# Shaping a minibinder against a bacterial NUDIX hydrolase

The target is a bacterial NUDIX hydrolase, or possibly one domain of it, from a family that typically cleaves nucleoside diphosphate derivatives.

Target sequence: MTHWSERFRAIVSVYLILLNDQGDVLLLRRSNTGYKDGELGLPAGHVDGEEELMQAMQREAQEEVGIDLDPADLSLAHVMHRYCGDHERLDFFFTARKWSGEPSNCERDKCSELIWAPMDQLPEDVIDYYRQAFEKIREGEVYSAFDWADKIR

Starting 90-residue minibinder: NFEGFSSSMRKLAKRVLRRAARRFGGLTADALREALERAREVQRRADAGIFLEEDPDGISYALKQPEGRRQLAELIRQIEEMLAAQEAAE

This is the structural model for those sequences.
Amino acid sequence: MTHWSERFRAIVSVYLILLNDQGDVLLLRRSNTGYKDGELGLPAGHVDGEEELMQAMQREAQEEVGIDLDPADLSLAHVMHRYCGDHERLDFFFTARKWSGEPSNCERDKCSELIWAPMDQLPEDVIDYYRQAFEKIREGEVYSAFDWADKIR
Amino acid sequence: NFEGFSSSMRKLAKRVLRRAARRFGGLTADALREALERAREVQRRADAGIFLEEDPDGISYALKQPEGRRQLAELIRQIEEMLAAQEAAE
Repeated sequence: MTHWSERFRAIVSVYLILLNDQGDVLLLRRSNTGYKDGELGLPAGHVDGEEELMQAMQREAQEEVGIDLDPADLSLAHVMHRYCGDHERLDFFFTARKWSGEPSNCERDKCSELIWAPMDQLPEDVIDYYRQAFEKIREGEVYSAFDWADKIR
Repeated sequence: NFEGFSSSMRKLAKRVLRRAARRFGGLTADALREALERAREVQRRADAGIFLEEDPDGISYALKQPEGRRQLAELIRQIEEMLAAQEAAE
């Protein structure tokens, strides 16, 4: 009755907005994942538990694009509450402008290319909720909800 | 030792082992028992056709395919071997 696991739970995910000296953001083209394949996304992943959010962001950046991030160089830019049909998500978007190593494709069976693109002129095939997050960040909004109005369909 | 796994199945393997190791302060026998329980729960859900509708990690997609199911079975077998070795050492 009172165990914490009986409470509503959402998936917590971390997303990296890696910005180079040109102001371009690093994007990853999805491949062979069964989810938005062919579209562009960010280095990202689930928080695994027993792990603080900054640790999760460091881990995913290292695993997916092979860079090392200092928690002091991460800034929380946006939090999104997403309705996903059979679950809900809290998406934490971090910006970083400083890192060690060169971004590379560390998951070649799930990612077909890495692209640097201007944050204010994103490619058309960027995943829709990422596009919303970028727009909200530009407007100075720290929070948004995604797909709640559309969940009926 | 998940060299032949897809990136999605390697992520699953690392997730179950890493979380357990953090909780128990290392890959102790207790950590391995928890990791095994989690891996078996993933197997039970996949056997029942229960998958996350939105899974950016690609794990649900992989588990809908014979290769992914074979790699899950191999993950479970490897955790069982690790547990047996740890129990013999302890």

The target's site has an acidic stretch, including D48, E50, E51, E60, E63, E64, E107 and D109, which faces the binder's first helix. A binder loop meets target R30, Y35, H46, H87 and R89, and the third helix rests on target N32, T33 and G34.

All structures and binding changes here are computational predictions, not observations. Each mutant is compared with the working design, the best so far.

## L52->Y + E54->P

Q: In the binder's loop, L52 packs against target I11 and H87. Binder E54 contacts target Y35, C84, R82 and R89. What do tyrosine and proline do here?

A: Predicted affinity is lower, so the starting design stays. Y52 keeps target I11 but loses H87. P54 packs on target Y35 and H87 and retains the backbone hydrogen bond to R89, but gives up the R82 salt bridge and Y35 hydrogen bond. Either substitution could be responsible.

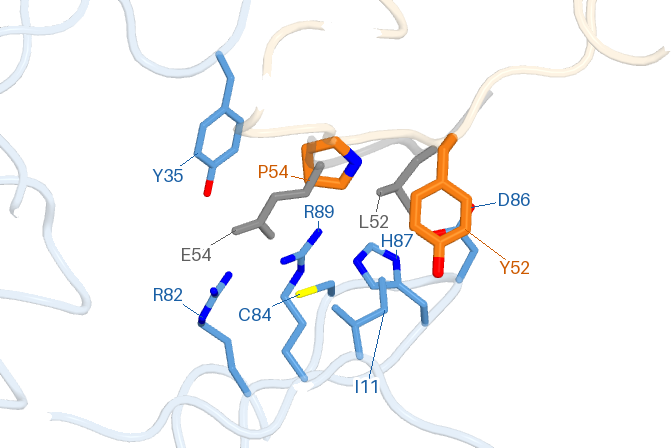
L52->Y + E54->P near target I11, Y35, H87 and R89, with old side chains gray, new ones orange and target residues blue. Each close-up shows one of several predicted models, with close polar atoms joined by dashes; the description keeps to bonds found in a majority of the models.

## R22->I + Y61->L

Q: Binder R22, in the first helix, lies against target E50 and forms a salt bridge with E51. Binder Y61, in the third, covers target N32, T33 and G34. How do two aliphatic replacements fare?

A: They are computed to be strongly unfavorable and are dropped. I22 touches only target E50, while L61 keeps all three neighbors. Losing the salt bridge may matter, as may losing the flat ring.

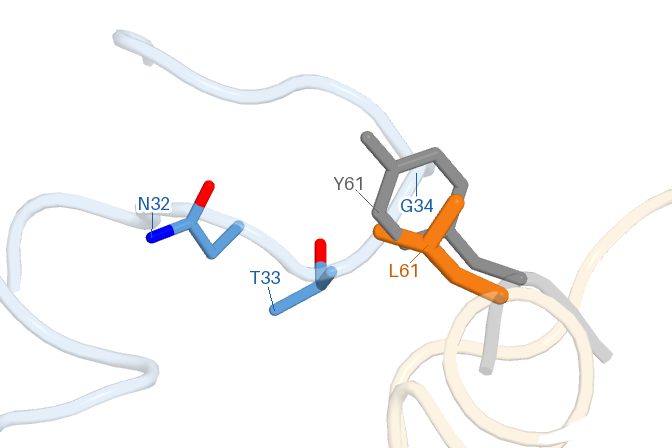
Y61->L beside target N32, T33 and G34.

## K11->Y + Y61->T

Q: Binder K11, in the first helix, forms salt bridges with target E60, E63, E64 and E107. What happens when it becomes tyrosine and binder Y61, over target N32 to G34, becomes threonine?

A: The pair is predicted to diminish binding sharply and is discarded. No reliable placement emerges, so the new contacts are unknown. Plausibly, a neutral ring cannot replace a positive charge among glutamates, and threonine covers too little surface.

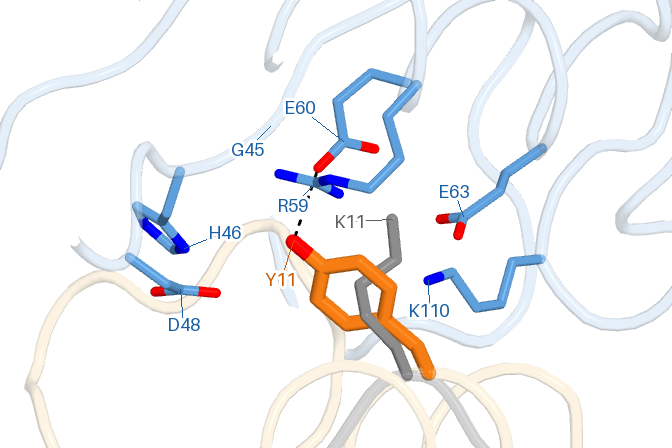
K11->Y with target D48, E60, E63 and K110.

## S6->Q + K11->E

Q: Binder S6, just before the first helix, only grazes target D109. What follows if it lengthens while binder K11 reverses its charge within the target's glutamate cluster?

A: Predicted affinity is much lower, and neither substitution is kept. Q6 gains a backbone hydrogen bond to target D109, but E11 sits near the like charges of target D48, E60, E63 and E107. Repulsion in place of attraction is the likely cause.

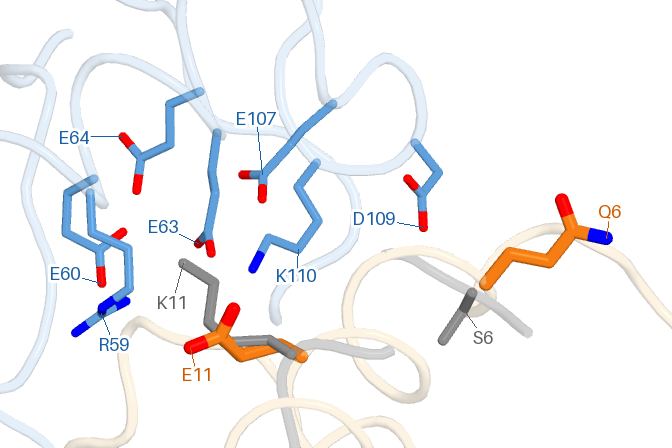
S6->Q + K11->E among target E60, E63, E107 and D109.

## L32->V + Y61->H

Q: Binder L32, in the second helix, has no lasting target contact, while binder Y61 rests on target N32 to G34. What is the effect of valine and histidine?

A: Predicted affinity is about the same, and the working design stands. V32 also makes no steady contact. H61 packs on target T33 and G34 and hydrogen-bonds to N32, suggesting that another flat ring can serve here.

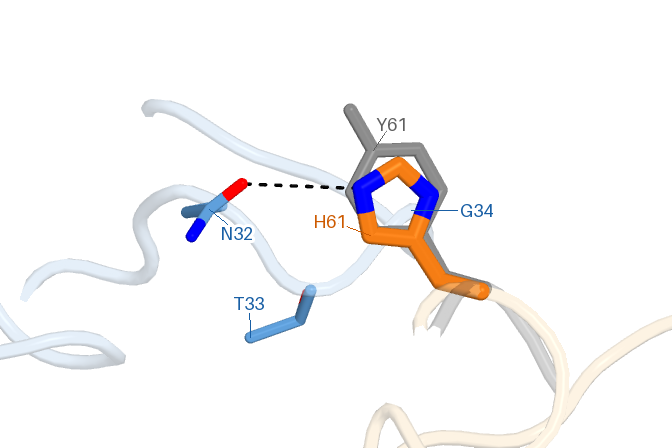
Y61->H beside target N32, T33 and G34.

## R18->I + E53->W

Q: Binder R18, in the first helix, pairs with target D48 and E63 and lies against R59. Binder E53 makes a backbone hydrogen bond to target D86, despite their like charges. How do hydrophobic replacements compare?

A: They are expected to hurt badly and are rejected. The complex cannot be modelled with confidence. Any relief of repulsion at target D86 may be outweighed by the lost salt bridges or by tryptophan's bulk.

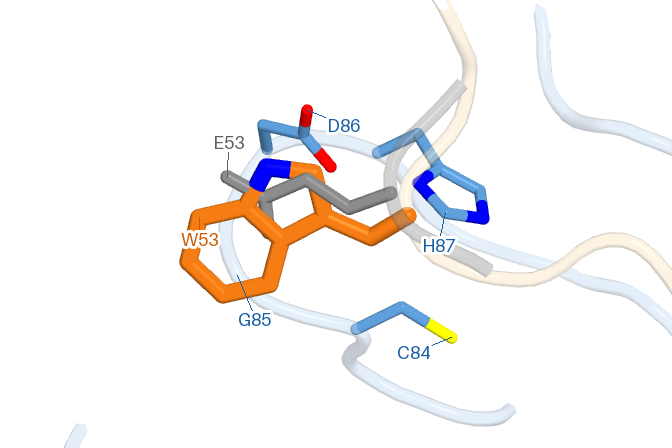
E53->W near target C84, G85, D86 and H87.

## E54->P + Y61->F

Q: Binder E54 hydrogen-bonds to target Y35 and pairs with R82, and binder Y61 lies on target N32 to G34. What if the first becomes proline and the second sheds its hydroxyl?

A: Predicted affinity is higher, and this mutant becomes the working design. P54 keeps the packing on target Y35 and the backbone bond to R89, and F61 keeps all three neighbors. Binder E53 no longer sits close to the charge of target D86.

Proline may steady the loop, though neither substitution is tested alone. Its success here casts suspicion on L52->Y in the first mutant.

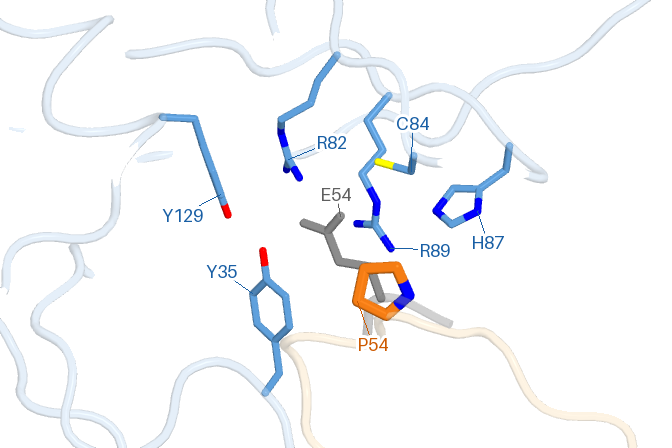
E54->P near target Y35, R82 and R89.

## R18->W + P54->E

Q: Binder R18 now pairs with target E63 and lies against R59, while binder P54 contacts target Y35 and R89. What comes of tryptophan at the first position and glutamate back at the second?

A: The combination is computed to be highly unfavorable, so R18 and P54 remain. W18 touches target R59 but cannot form the E63 salt bridge. E54 forms salt bridges with target R82 and R89, yet these apparently do not make up for losing the arginine, the proline or both.

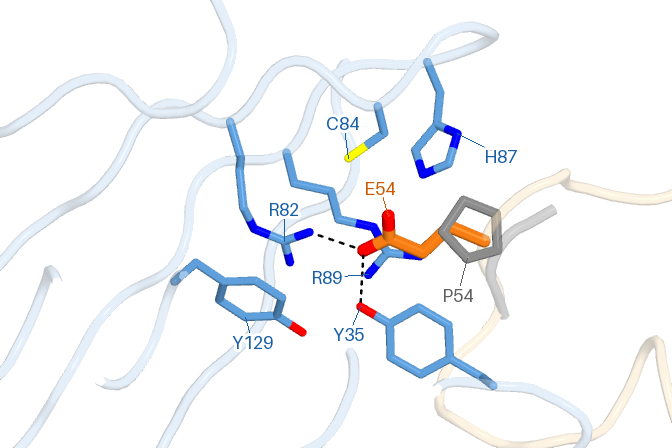
P54->E near target Y35, R82, C84 and R89.

## R19->Y + P54->F

Q: Binder R19, in the first helix, packs against target E50, and binder P54 against target Y35. How does an aromatic ring at each position perform?

A: Predicted affinity falls steeply, and the mutant is set aside. Y19 adds target G49, and F54 adds target C84 and H87, so packing alone does not explain the result. Binder E53 again approaches the like charge of target D86, perhaps reflecting a loop that shifts without proline.

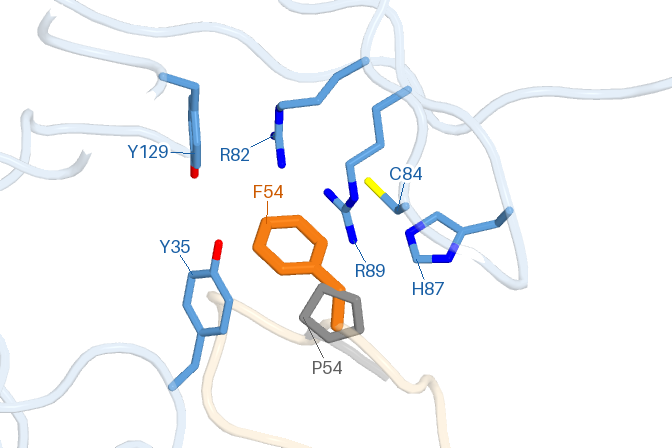
P54->F near target Y35, C84, H87 and R89.

## R15->N + L52->P

Q: Binder R15, in the first helix, forms a salt bridge with target D48, and binder L52 touches target I11 and H87. What do asparagine and proline change?

A: They are predicted to diminish binding greatly and are not retained. N15 touches target D48 without the charge pairing, and P52 has no steady contact. Binder P54 also loses its backbone bond to target R89, suggesting that this extra proline distorts the loop.

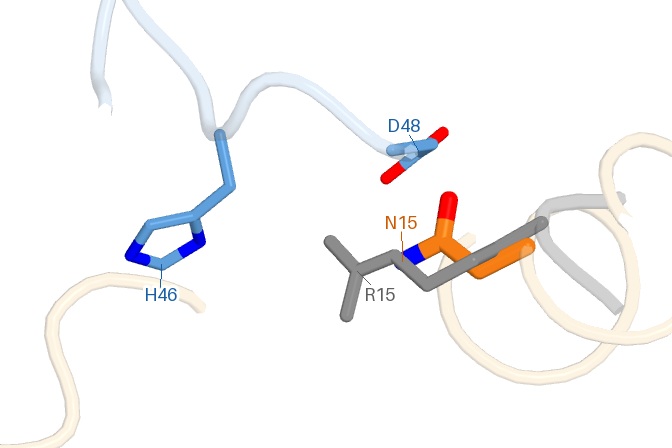
R15->N beside target H46 and D48.

## S7->N + R18->Q

Q: Binder S7, early in the first helix, hydrogen-bonds to target D109 through side chain and backbone and packs against E107 and K110. Binder R18 pairs with target E63. How do two amides fare?

A: Predicted affinity is far lower, leaving the working design unchanged. The binder's position becomes uncertain. Asparagine may fit serine's niche poorly, and glutamine lacks arginine's charge.

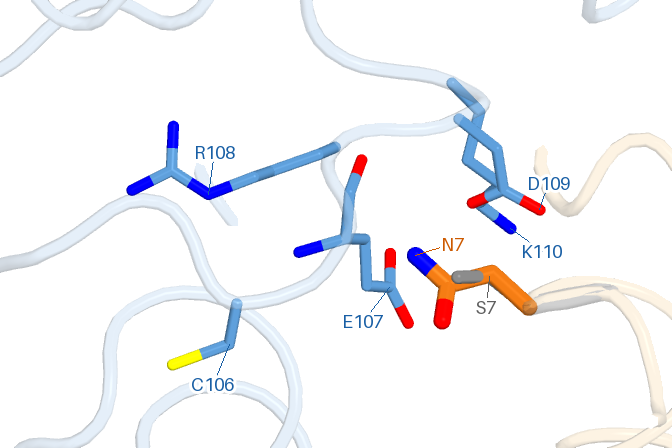
S7->N laid onto the working design's pose, near target E107, D109 and K110.

## K11->A + R19->M

Q: Binder K11 currently pairs with target E60 and E64, and binder R19 touches target E50. What happens when both become nonpolar?

A: This is expected to hurt severely, and both substitutions are dropped. No dependable binding arrangement is found. Removing two positive charges opposite an acidic surface is a plausible reason, especially as lysine's salt bridges go with them.

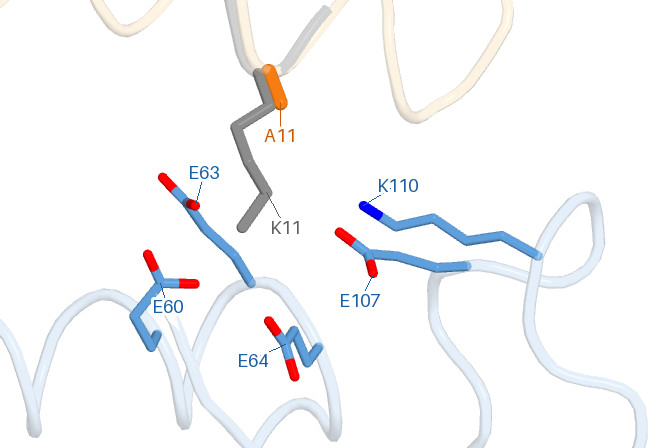
K11->A facing target E60, E63, E64 and E107.

## S7->T + F61->N

Q: Binder S7 nestles against target E107, D109 and K110, and binder F61 covers target N32 to G34. What results from threonine and asparagine?

A: The pair is computed to be very unfavorable and is not adopted. T7 preserves serine's contacts, whereas N61 loses target N32. The missing ring is a reasonable suspect, though threonine's added methyl could carry a cost too.

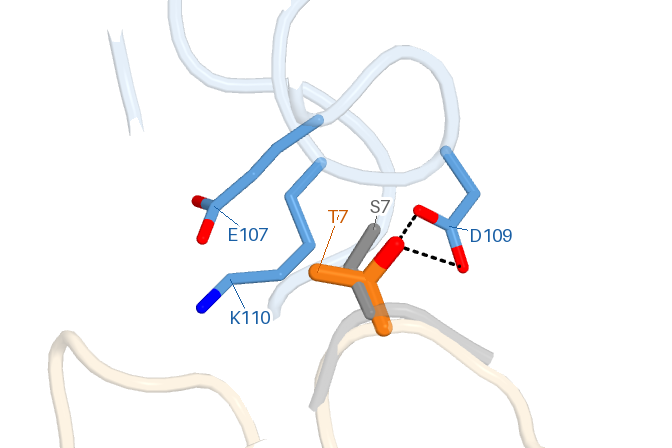
S7->T beside target E107, D109 and K110.

## R19->T + D57->S

Q: Binder R19 touches target E50. In the loop, binder D57 packs against and hydrogen-bonds to target H46, with a backbone bond to K110. What do two small hydroxyl side chains do?

A: They are predicted to boost binding, and this mutant becomes the working design. T19 touches target D48, while S57 keeps only the K110 backbone bond. Elsewhere, binder K11 gains a salt bridge to target E107, binder R22 bonds to the target E50 backbone, and binder P56 packs on target R89.

Smaller side chains may let the binder settle better, and removing an aspartate may suit this acidic target. Their separate contributions are unknown.

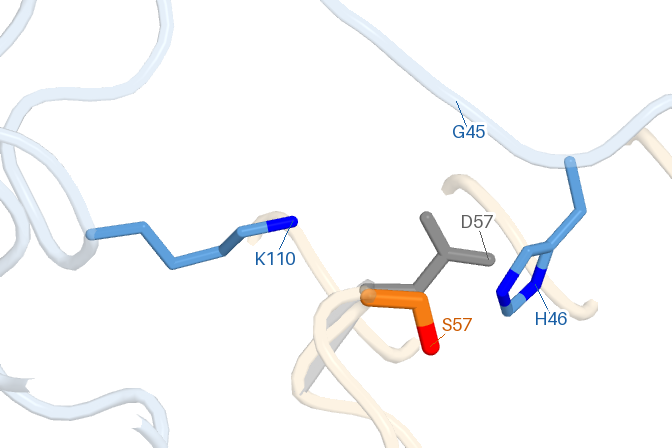
D57->S near target G45, H46 and K110.

## S7->R + K11->R

Q: Binder S7 hydrogen-bonds to target D109, and binder K11 pairs with target E60, E63, E64 and E107. What is the effect of arginine at both?

A: Predicted affinity is much lower, so serine and lysine stay. The model yields no trustworthy pose. Added positive charge is evidently not enough: arginine may crowd serine's niche or miss lysine's geometry.

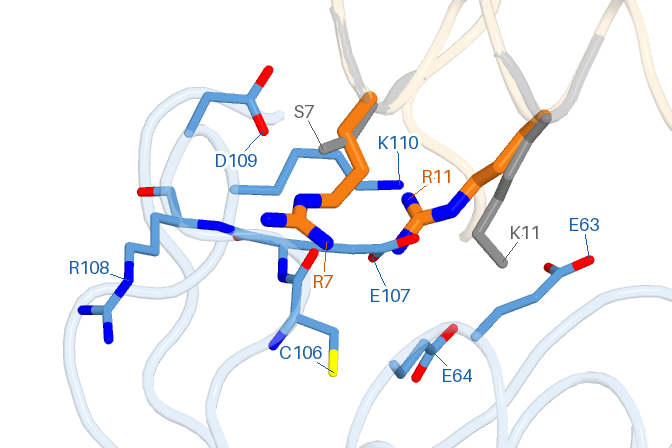
S7->R + K11->R laid onto the working design's pose, near target E63, E64, E107 and D109.

## R22->Q + F61->I

Q: Binder R22 bonds to the target E50 backbone and pairs with E51, while binder F61 lies on target N32 to G34. How do glutamine and isoleucine compare?

A: They are expected to hurt considerably and are discarded. The binder cannot be placed reliably. The lost charge, the lost ring or both could account for this.

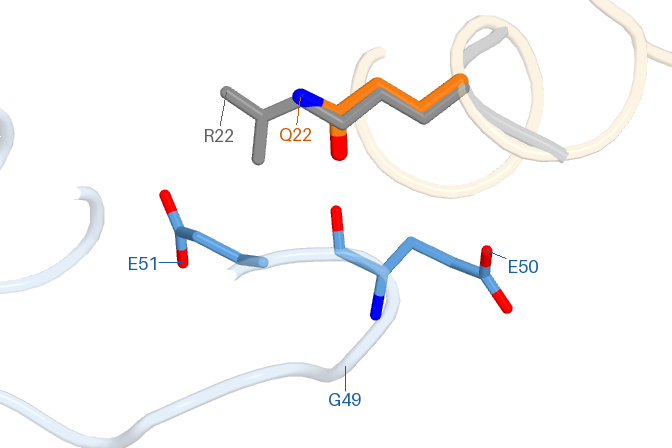
R22->Q laid onto the working design's pose, near target G49, E50 and E51.

## The final design

The best design overall carries R19->T + E54->P + D57->S + Y61->F. Its predicted affinity is much higher than the starting design's, and its interface is modelled with confidence.

Final sequence: NFEGFSSSMRKLAKRVLRTAARRFGGLTADALREALERAREVQRRADAGIFLEPDPSGISFALKQPEGRRQLAELIRQIEEMLAAQEAAE

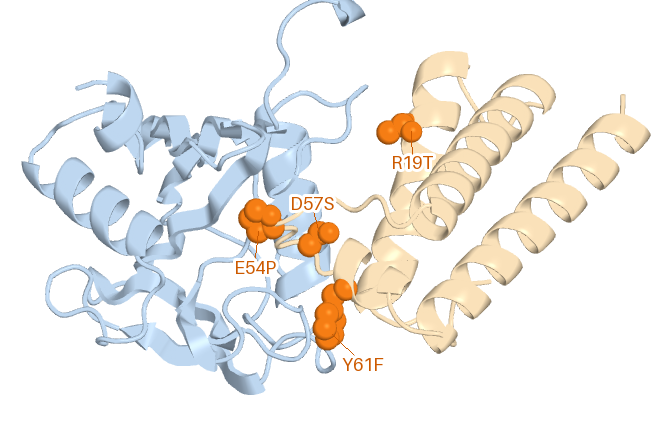
The whole final complex, with the target pale blue, the binder pale orange and side chains that differ from the start as orange spheres.

## What this target wants

Because substitutions come in pairs, these preferences are inferences. The predictions favor a positively charged first helix: binder K11 among the target's glutamates, and binder R15, R18, R22 and R23 along target D48, E50 and E51. They also favor a small serine at binder position 7 against target D109, and accommodate threonine at 19.

In the binder's loop, they favor L52 against target I11 and H87, P54 and P56 against target Y35, and S57 beside target K110. Backbone hydrogen bonds to target R30, R89 and K110 anchor this stretch. At binder position 61, they favor a flat ring over target N32 to G34, with phenylalanine in the best design.

The predictions argue against neutralizing binder positions 11, 15, 18 or 22, reversing the charge at 11, enlarging 7, replacing L52 with tyrosine or proline, or removing the ring at 61. Extra contacts alone do not ensure higher predicted affinity.